Biochemist: This target offers a binder a mixed surface: a large exposed tryptophan among greasy side chains, with lysine, arginine and histidines close by. Oily contact has to be made without wasting the polar groups at its edge. The target is the transposase Tn5 dimerisation domain-containing protein from Cyanophyceae, and the binder is a 68-residue minibinder.
Target sequence: MHLTYCARLHPEQSCEIALLPAQWQLLRRKFEPRNRSKQPPTLHQAVGWIARLGGFLARKNDGEPGLKTIWRGIGVLHHLLDGSQLAPKT
Starting binder sequence: PPPPPSELEERETFLRSFGLPPEEDLSPEELALVRRLLAMARSDSSDAEFDAVYLRLQEARARRRAAA

Structure prediction before any mutation:
């Protein structure tokens, strides 16, 4: 399932059609640490968090994140997951 | 930002994330554009510049599909 394609067409759908639980749970812990809901975020919400990892500042009049920023965020997310799996006792 | 994974892993992740076919199904032109996009992602290029190259990739794919 293709993350950017699905987020464009189905922004309110569960992110789990494109993300594994480990991916969205890490994002939730980073961006909504007080939210203990087991319900996965929407695709729009998850892509927004990924864009923030990629450097999207969400400043007024910045518009929406571009594909480059989303791609950079995907890279950061994968790095964070690799580090978590390699160093579980952090 | 962390250093990227191996070039092969990075390319495969890019292709999957953007709904593109596997590398073996891309023409040399299409693959060159993918490599350029990955290089631009590591540079100071703007999002608009990145999007323009992505559009060129989609145009190349459309031309090849029409020719098939």

Structural biologist: The target's W71 sits on a helix with L67, I70 and I74. K68 and R72 bring positive charge, H78, H79 and D82 lie further along, and the chain's first residues, M1 to T4, are also within reach. Structures and outcomes here are all computed; nothing has been measured. In the starting binder, helix 1 lays F14 and F18 on W71, helix 2 adds L38, and helix 3 brings D47, F50 and Y54 to the L67–T69 stretch.

Biochemist: Take A41M, D47P and F50R together. A41, on helix 2, lightly touches K68, W71 and R72. On helix 3, D47 packs against G66 and hydrogen-bonds T69, while F50 packs on L67 and K68. What happens?

Structural biologist: The design is a poorer predicted binder, so the starting binder stays the current lead. The complex is not placed confidently enough to read new contacts. F50R probably hurts by putting a positive charge beside K68, but the three edits can't be separated.

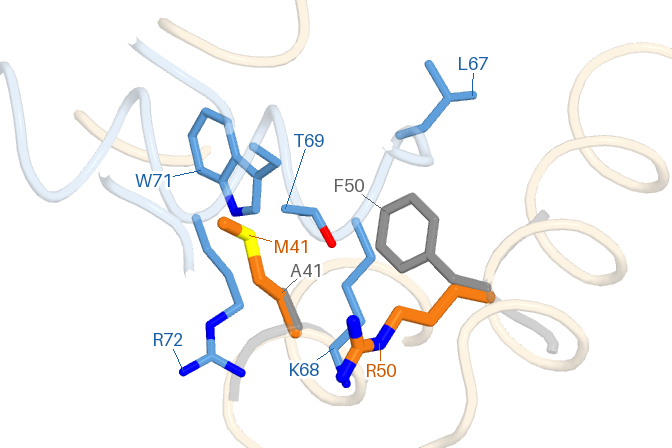
Close-up of A41M and F50R laid onto the earlier design's pose, with target residues L67, K68, T69, W71 and R72; old side chains are gray, new ones orange and the target's blue. Throughout, dashed lines are the polar contacts of just the one model drawn; only those that persist from model to model count as bonds in the text.

Biochemist: Next, S43F with D47Y. S43, in the loop before helix 3, gives a backbone hydrogen bond to K68; D47 has the G66 and T69 contacts already described.

Structural biologist: Together they are predicted to diminish binding, and the lead is unchanged. Again the binder has no reliable placement. A likely factor is that tyrosine gives up the acid that sat near K68.

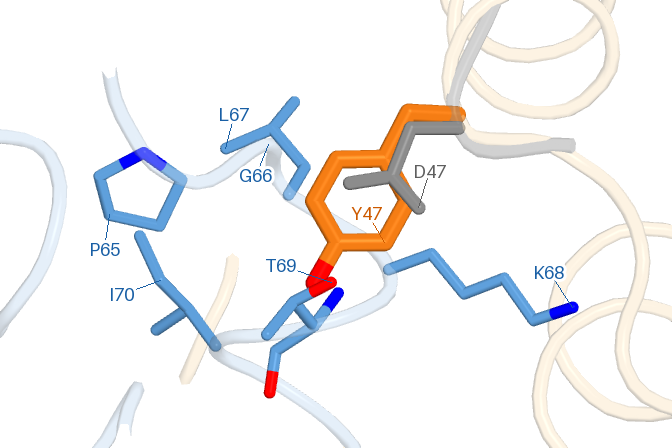
Close-up of D47Y laid onto the earlier design's pose, with target residues P65, G66, L67, K68, T69 and I70.

Biochemist: And G19Y plus Y54F? G19 ends helix 1 in a loop and only grazes H2. Y54, on helix 3, packs on L67.

Structural biologist: This pair is predicted to destabilize the complex, so neither edit is kept. The model doesn't settle on one arrangement, and the contacts can't say which edit is responsible. Bulk in place of glycine is one plausible cause.

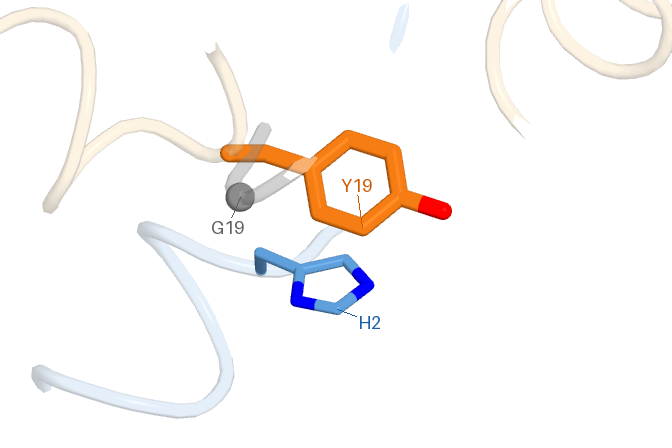
Close-up of G19Y, with target residue H2.

Biochemist: Now F14I with D47E. F14 lies on W71 from helix 1, and D47 still holds G66 and T69.

Structural biologist: That design is a far better predicted binder and becomes the current lead, carrying both edits. The whole pose shifts. I14 packs on W71, I74 and G75. E47 touches G66 and K68, and its side chain hydrogen-bonds T69 and the backbone of L67, K68 and T69. E10 moves from W71 to G75 and H78. Isoleucine's smaller side chain may let the helix sit differently, but the edits came together, so neither earns the credit alone.

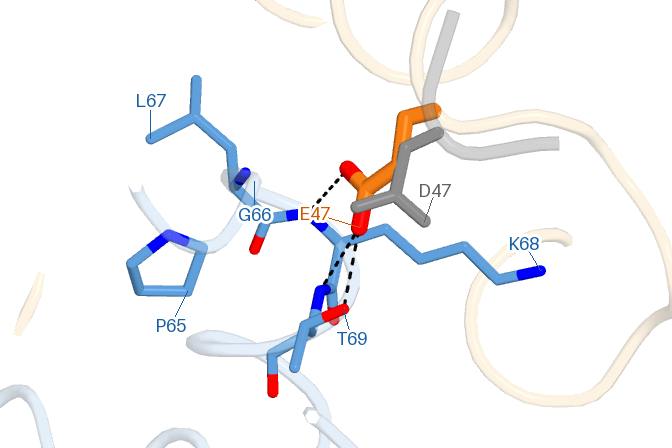
Close-up of D47E, with target residues P65, G66, L67, K68 and T69.

Biochemist: On that lead, consider E10L, A41E and S45E. E10 now packs on G75, H78 and H79 and hydrogen-bonds H79. A41 packs on W71. S45, in the loop, bonds K68 through both backbone and side chain.

Structural biologist: The trio is predicted to diminish binding; the lead stands. L10 keeps G75 and H78 but loses H79. E41 touches W71 and R72, and E45 retains only its backbone bond to K68. I14 also loses I74 and G75, and that lost greasy contact probably accounts for part of the drop.

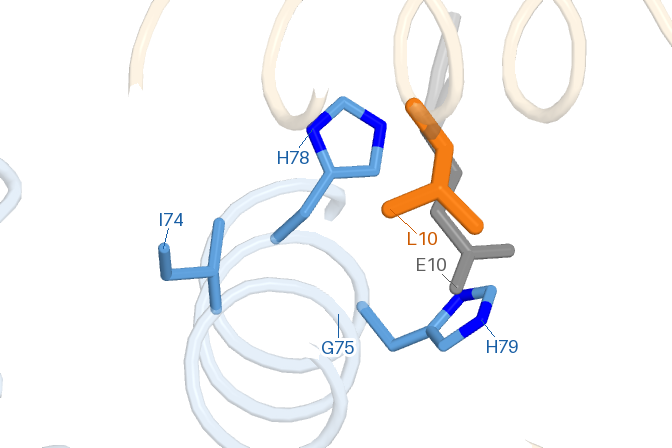
Close-up of E10L, with target residues I74, G75, H78 and H79.

Biochemist: What about E23P and L38M? E23 sits in a loop with no steady target contact, and L38 packs on W71 from helix 2.

Structural biologist: Predicted binding is essentially unchanged, and the lead is kept as it was. M38 still packs on W71, and P23 touches nothing. Leucine and methionine are both greasy and similar in size, which fits.

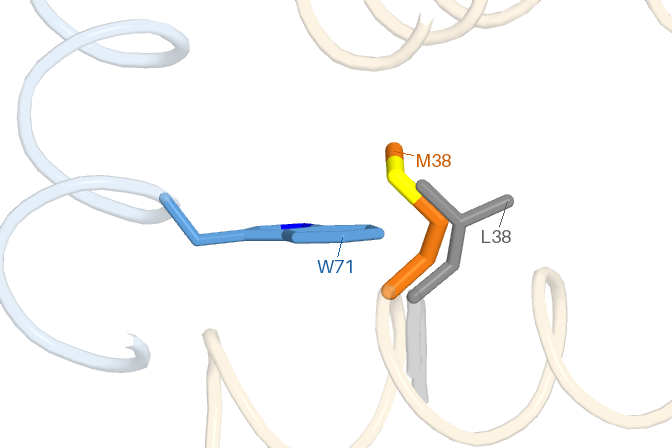
Close-up of L38M, with target residue W71.

Biochemist: L38M again, this time with D44Q. D44 is a loop residue that brushes K68.

Structural biologist: This one is predicted to bind about as well as the lead, which doesn't change. M38 rests on W71 and Q44 brushes K68 just as D44 did. A contact that slight probably has little to lose.

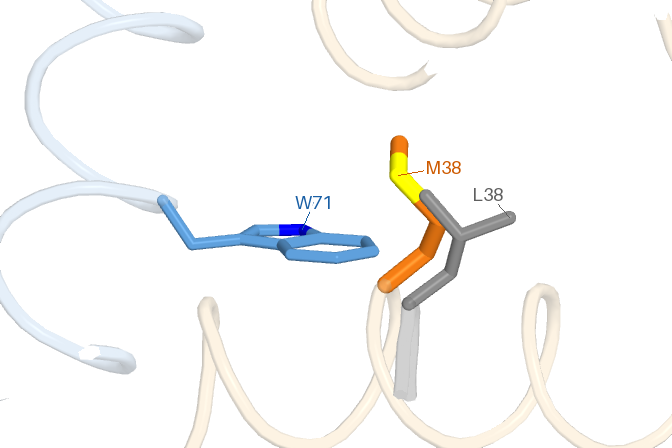
Close-up of L38M in the design that also carries D44Q, with target residue W71.

Biochemist: Then L15F with E47D. L15 makes slight contact with W71; E47 has its network around G66 to T69.

Structural biologist: No real change is predicted, and neither edit is adopted. F15 has no steady contact, and D47 only grazes K68 and T69. Elsewhere, S17 gains contacts with L3 and T4, and F18 gains L67, which may offset the loss. It also warns against assuming that D47E drove the earlier gain.

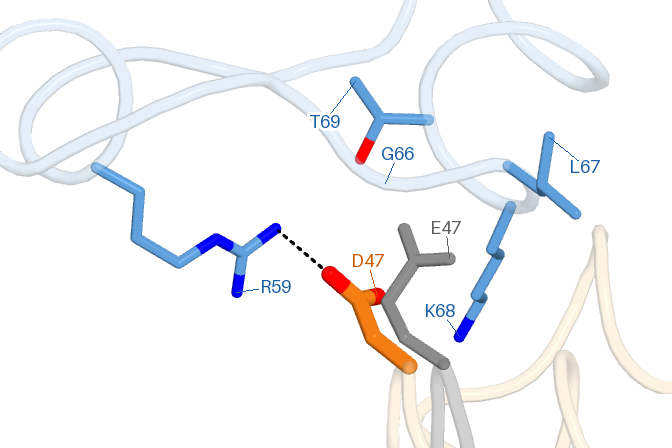
Close-up of E47D, with target residues R59, G66, L67, K68 and T69.

Biochemist: Consider I14L and G19Y. I14 packs on W71, I74 and G75, while G19 barely reaches M1 and H2.

Structural biologist: The pair is a far poorer predicted binder, so the lead keeps I14 and G19. L14 still packs on W71 and I74 but not G75. Y19 packs on M1 and H2, and F18 gains H2. These contacts don't explain so large a fall.

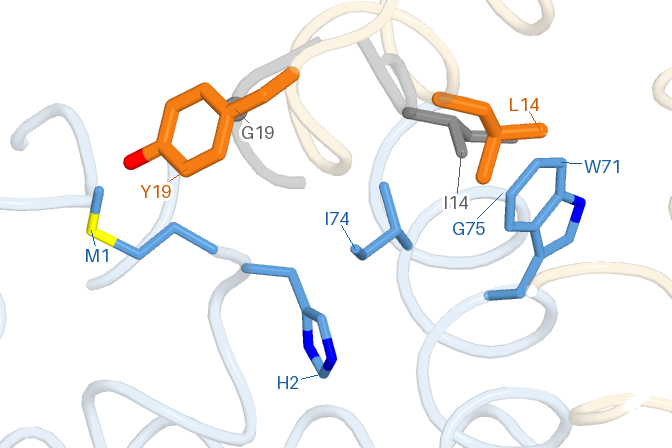
Close-up of I14L and G19Y, with target residues M1, H2, W71, I74 and G75.

Biochemist: How do M40F and Y54N fare? M40, on helix 2, gives a backbone hydrogen bond to K68, and Y54 packs on L67.

Structural biologist: They are predicted to destabilize the complex badly, and the lead holds. No dependable placement emerges. Asparagine is small and polar, a likely poor substitute for an aromatic ring against L67, though M40F may share the blame.

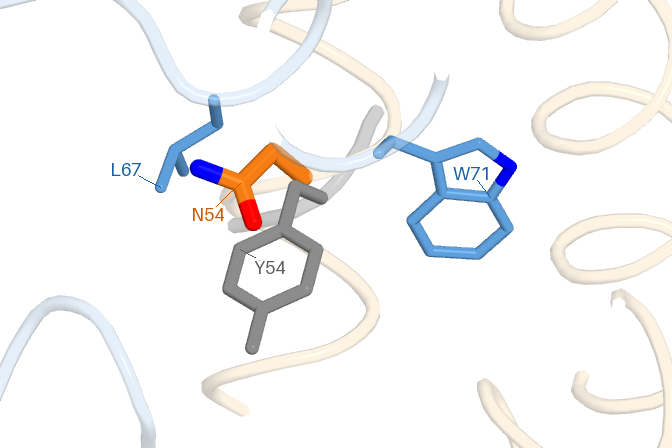
Close-up of Y54N laid onto the earlier design's pose, with target residues L67 and W71.

Biochemist: A41K with E47A is the next design. A41 packs on W71, and E47 holds its bonds along L67 to T69.

Structural biologist: Predicted binding falls sharply, and both edits are dropped. The new contacts can't be read with confidence. Alanine can't make E47's side-chain hydrogen bonds, and K41 adds positive charge near K68 and R72; either could contribute.

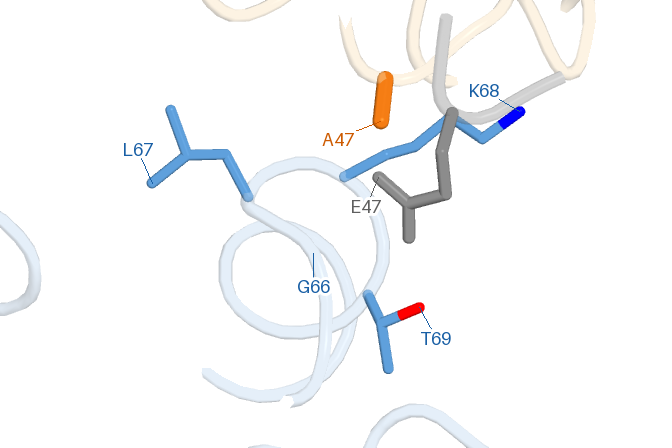
Close-up of E47A, with target residues G66, L67, K68 and T69.

Biochemist: Now P1S, S17L and V34F. P1 touches nothing steadily. S17, on helix 1, pairs backbone to backbone with L3 and packs on I74. V34, on helix 2, barely meets W71.

Structural biologist: This design is predicted to boost binding, and all three edits pass into the new current lead. L17 keeps the L3 backbone bond and packs on L3 and A18. F34 now packs on W71, and R16 hydrogen-bonds the backbone of A18. E10 loses H79. More greasy surface against the target is the likely reason, though the share of each edit is unknown.

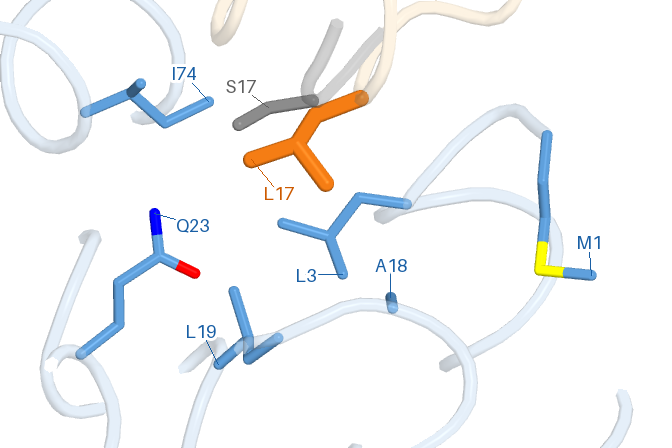
Close-up of S17L, with target residues M1, L3, A18, L19, Q23 and I74.

Biochemist: From there, F18V and E47T. F18 packs on H2, L67, I70 and W71, and E47 keeps its bonds near K68.

Structural biologist: The result is a much poorer predicted binder, so F18 and E47 stay. V18 reaches only W71, and T47 just grazes K68. Both replacements are smaller, which probably explains the lost contact, but the cost can't be divided between them.

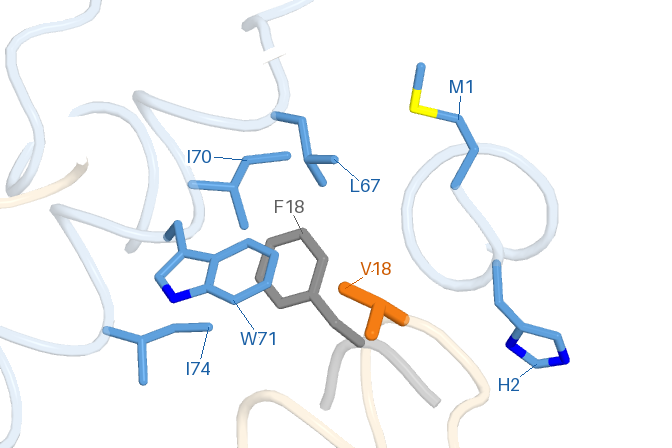
Close-up of F18V, with target residues M1, H2, L67, I70, W71 and I74.

Biochemist: P4S and E23P are both away from the interface: neither P4, near the start of the chain, nor E23, in its loop, has a steady target contact.

Structural biologist: Even so, the pair is a better predicted binder, and both edits enter the current lead. S4 and P23 touch nothing steadily either, so the contacts don't explain the gain. E23P made no clear difference earlier beside L38M.

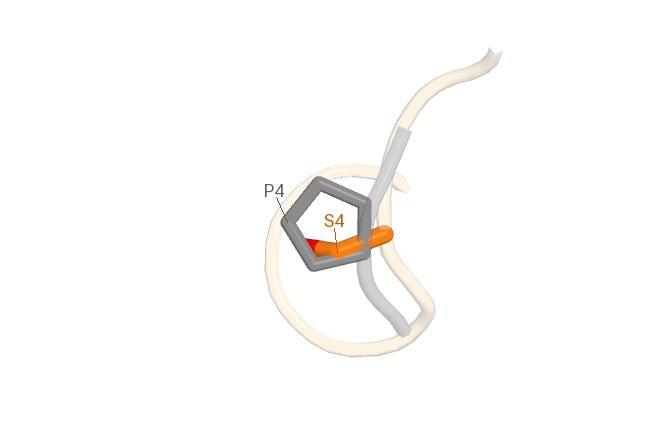
Close-up of P4S, with no target residue close enough to be drawn.

Biochemist: What of L38M with A41S? L38 packs on W71; A41 does too, and its backbone hydrogen-bonds R72.

Structural biologist: The prediction barely moves, so the lead keeps L38 and A41. M38 and S41 both stay on W71, though the R72 bond goes. Y54 gains W71 while F18 loses L67. Serine is nearly as small as alanine, which probably makes it easy to accommodate.

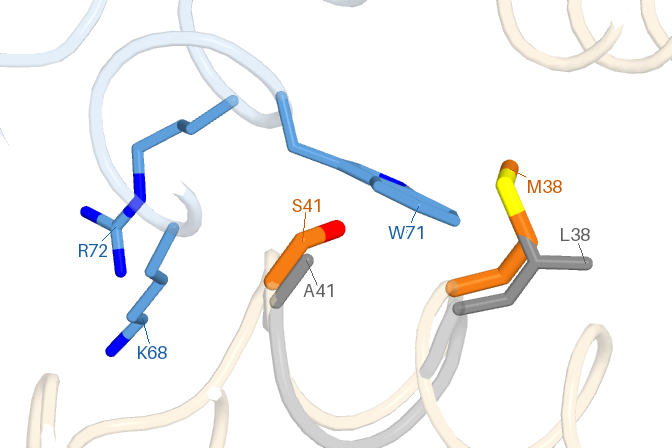
Close-up of A41S and L38M, with target residues K68, W71 and R72.

Biochemist: Next are E9N, L17W and L38R. E9 grazes H78 from helix 1, L17 bonds L3 through its backbone and packs on A18, L19 and I74, and L38 packs on W71.

Structural biologist: They are predicted to diminish binding, and the lead is unchanged. W17 reaches more of the target, including L43, V47 and I50, and R38 still touches W71. But S6 loses its hydrogen bonds to H78, and the added contact probably doesn't repay that.

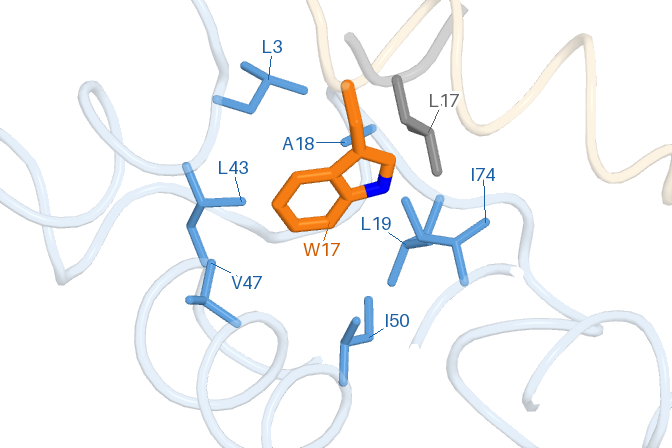
Close-up of L17W, with target residues L3, A18, L19, L43, V47, I50 and I74.

Biochemist: And E10D, R16L and F34W? E10 packs on G75 and H78, R16's side chain bonds the backbone of A18, and F34 packs on W71.

Structural biologist: This design is a far poorer predicted binder; none of the three is kept. D10 and W34 have no steady contact, and L16 barely touches H2. S6 loses H78 and D82 as well. Leucine can't replace arginine's hydrogen bond, a likely part of a loss spread over several sites.

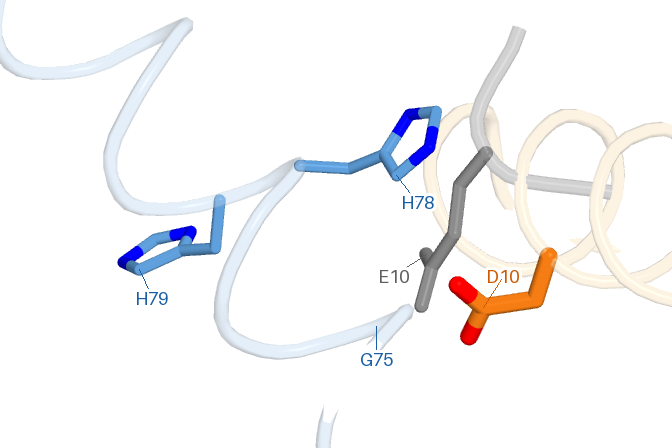
Close-up of E10D, with target residues G75, H78 and H79.

Biochemist: Then R16K with A41L, where R16 holds the A18 backbone and A41 has W71 and its backbone bond to R72.

Structural biologist: The complex is predicted to be less stable, and the lead remains. K16 only grazes M1. L41 packs on K68 and W71 but gives up the R72 bond, and L38 leaves W71. Losing R16's hydrogen bond probably matters, since keeping the positive charge isn't enough.

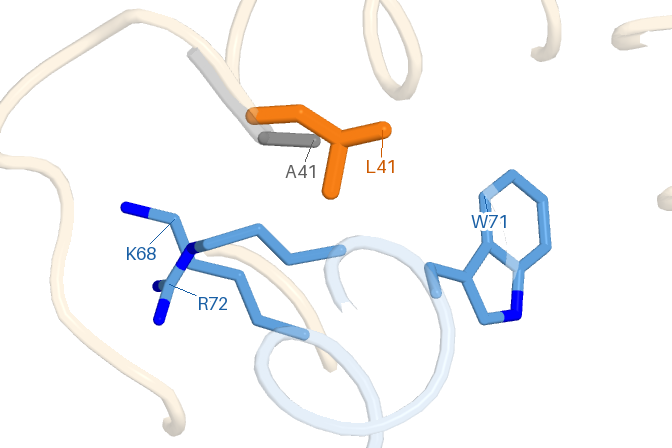
Close-up of A41L, with target residues K68, W71 and R72.

Biochemist: So which design ends up best?

Structural biologist: The one carrying F14I, D47E, P1S, S17L, V34F, P4S and E23P, predicted to bind far better than the starting binder.
Final binder sequence: SPPSPSELEERETILRLFGLPPPEDLSPEELALFRRLLAMARSDSSEAEFDAVYLRLQEARARRRAAA

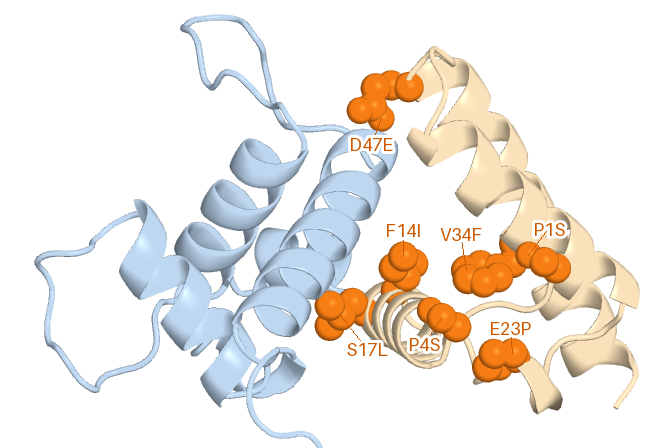
The whole final complex, target pale blue and binder pale orange, with the side chains that differ from the start as orange spheres.

Biochemist: What does this target want from a binder?

Structural biologist: The predictions favor a greasy helix 1 against W71 and its neighbors: isoleucine at 14, leucine at 17 and phenylalanine at 18. Helix 2 adds phenylalanine at 34 and leucine at 38, where methionine also serves. Position 41 does best small, as alanine or serine; every larger or charged residue there appears in a losing design, always with other edits.

Around the edge, polar groups need partners. Arginine at 16 reaches the A18 backbone, S6 bonds H78 and D82, and S43 and S45 hold K68. Position 47 favors an acid: glutamate makes the fuller network, but aspartate in its place costs nothing clear. Proline, tyrosine, alanine and threonine there all fall in losing designs.

Keep F50 and Y54 against L67, and G19 in its turn. Avoid positive charge near K68 and R72, and don't count on sheer bulk, since the tryptophans at 17 and 34 both come in losing designs. Most edits were tried in company, so these are leanings, not proofs. The gain with P4S and E23P shows that contacts don't account for everything.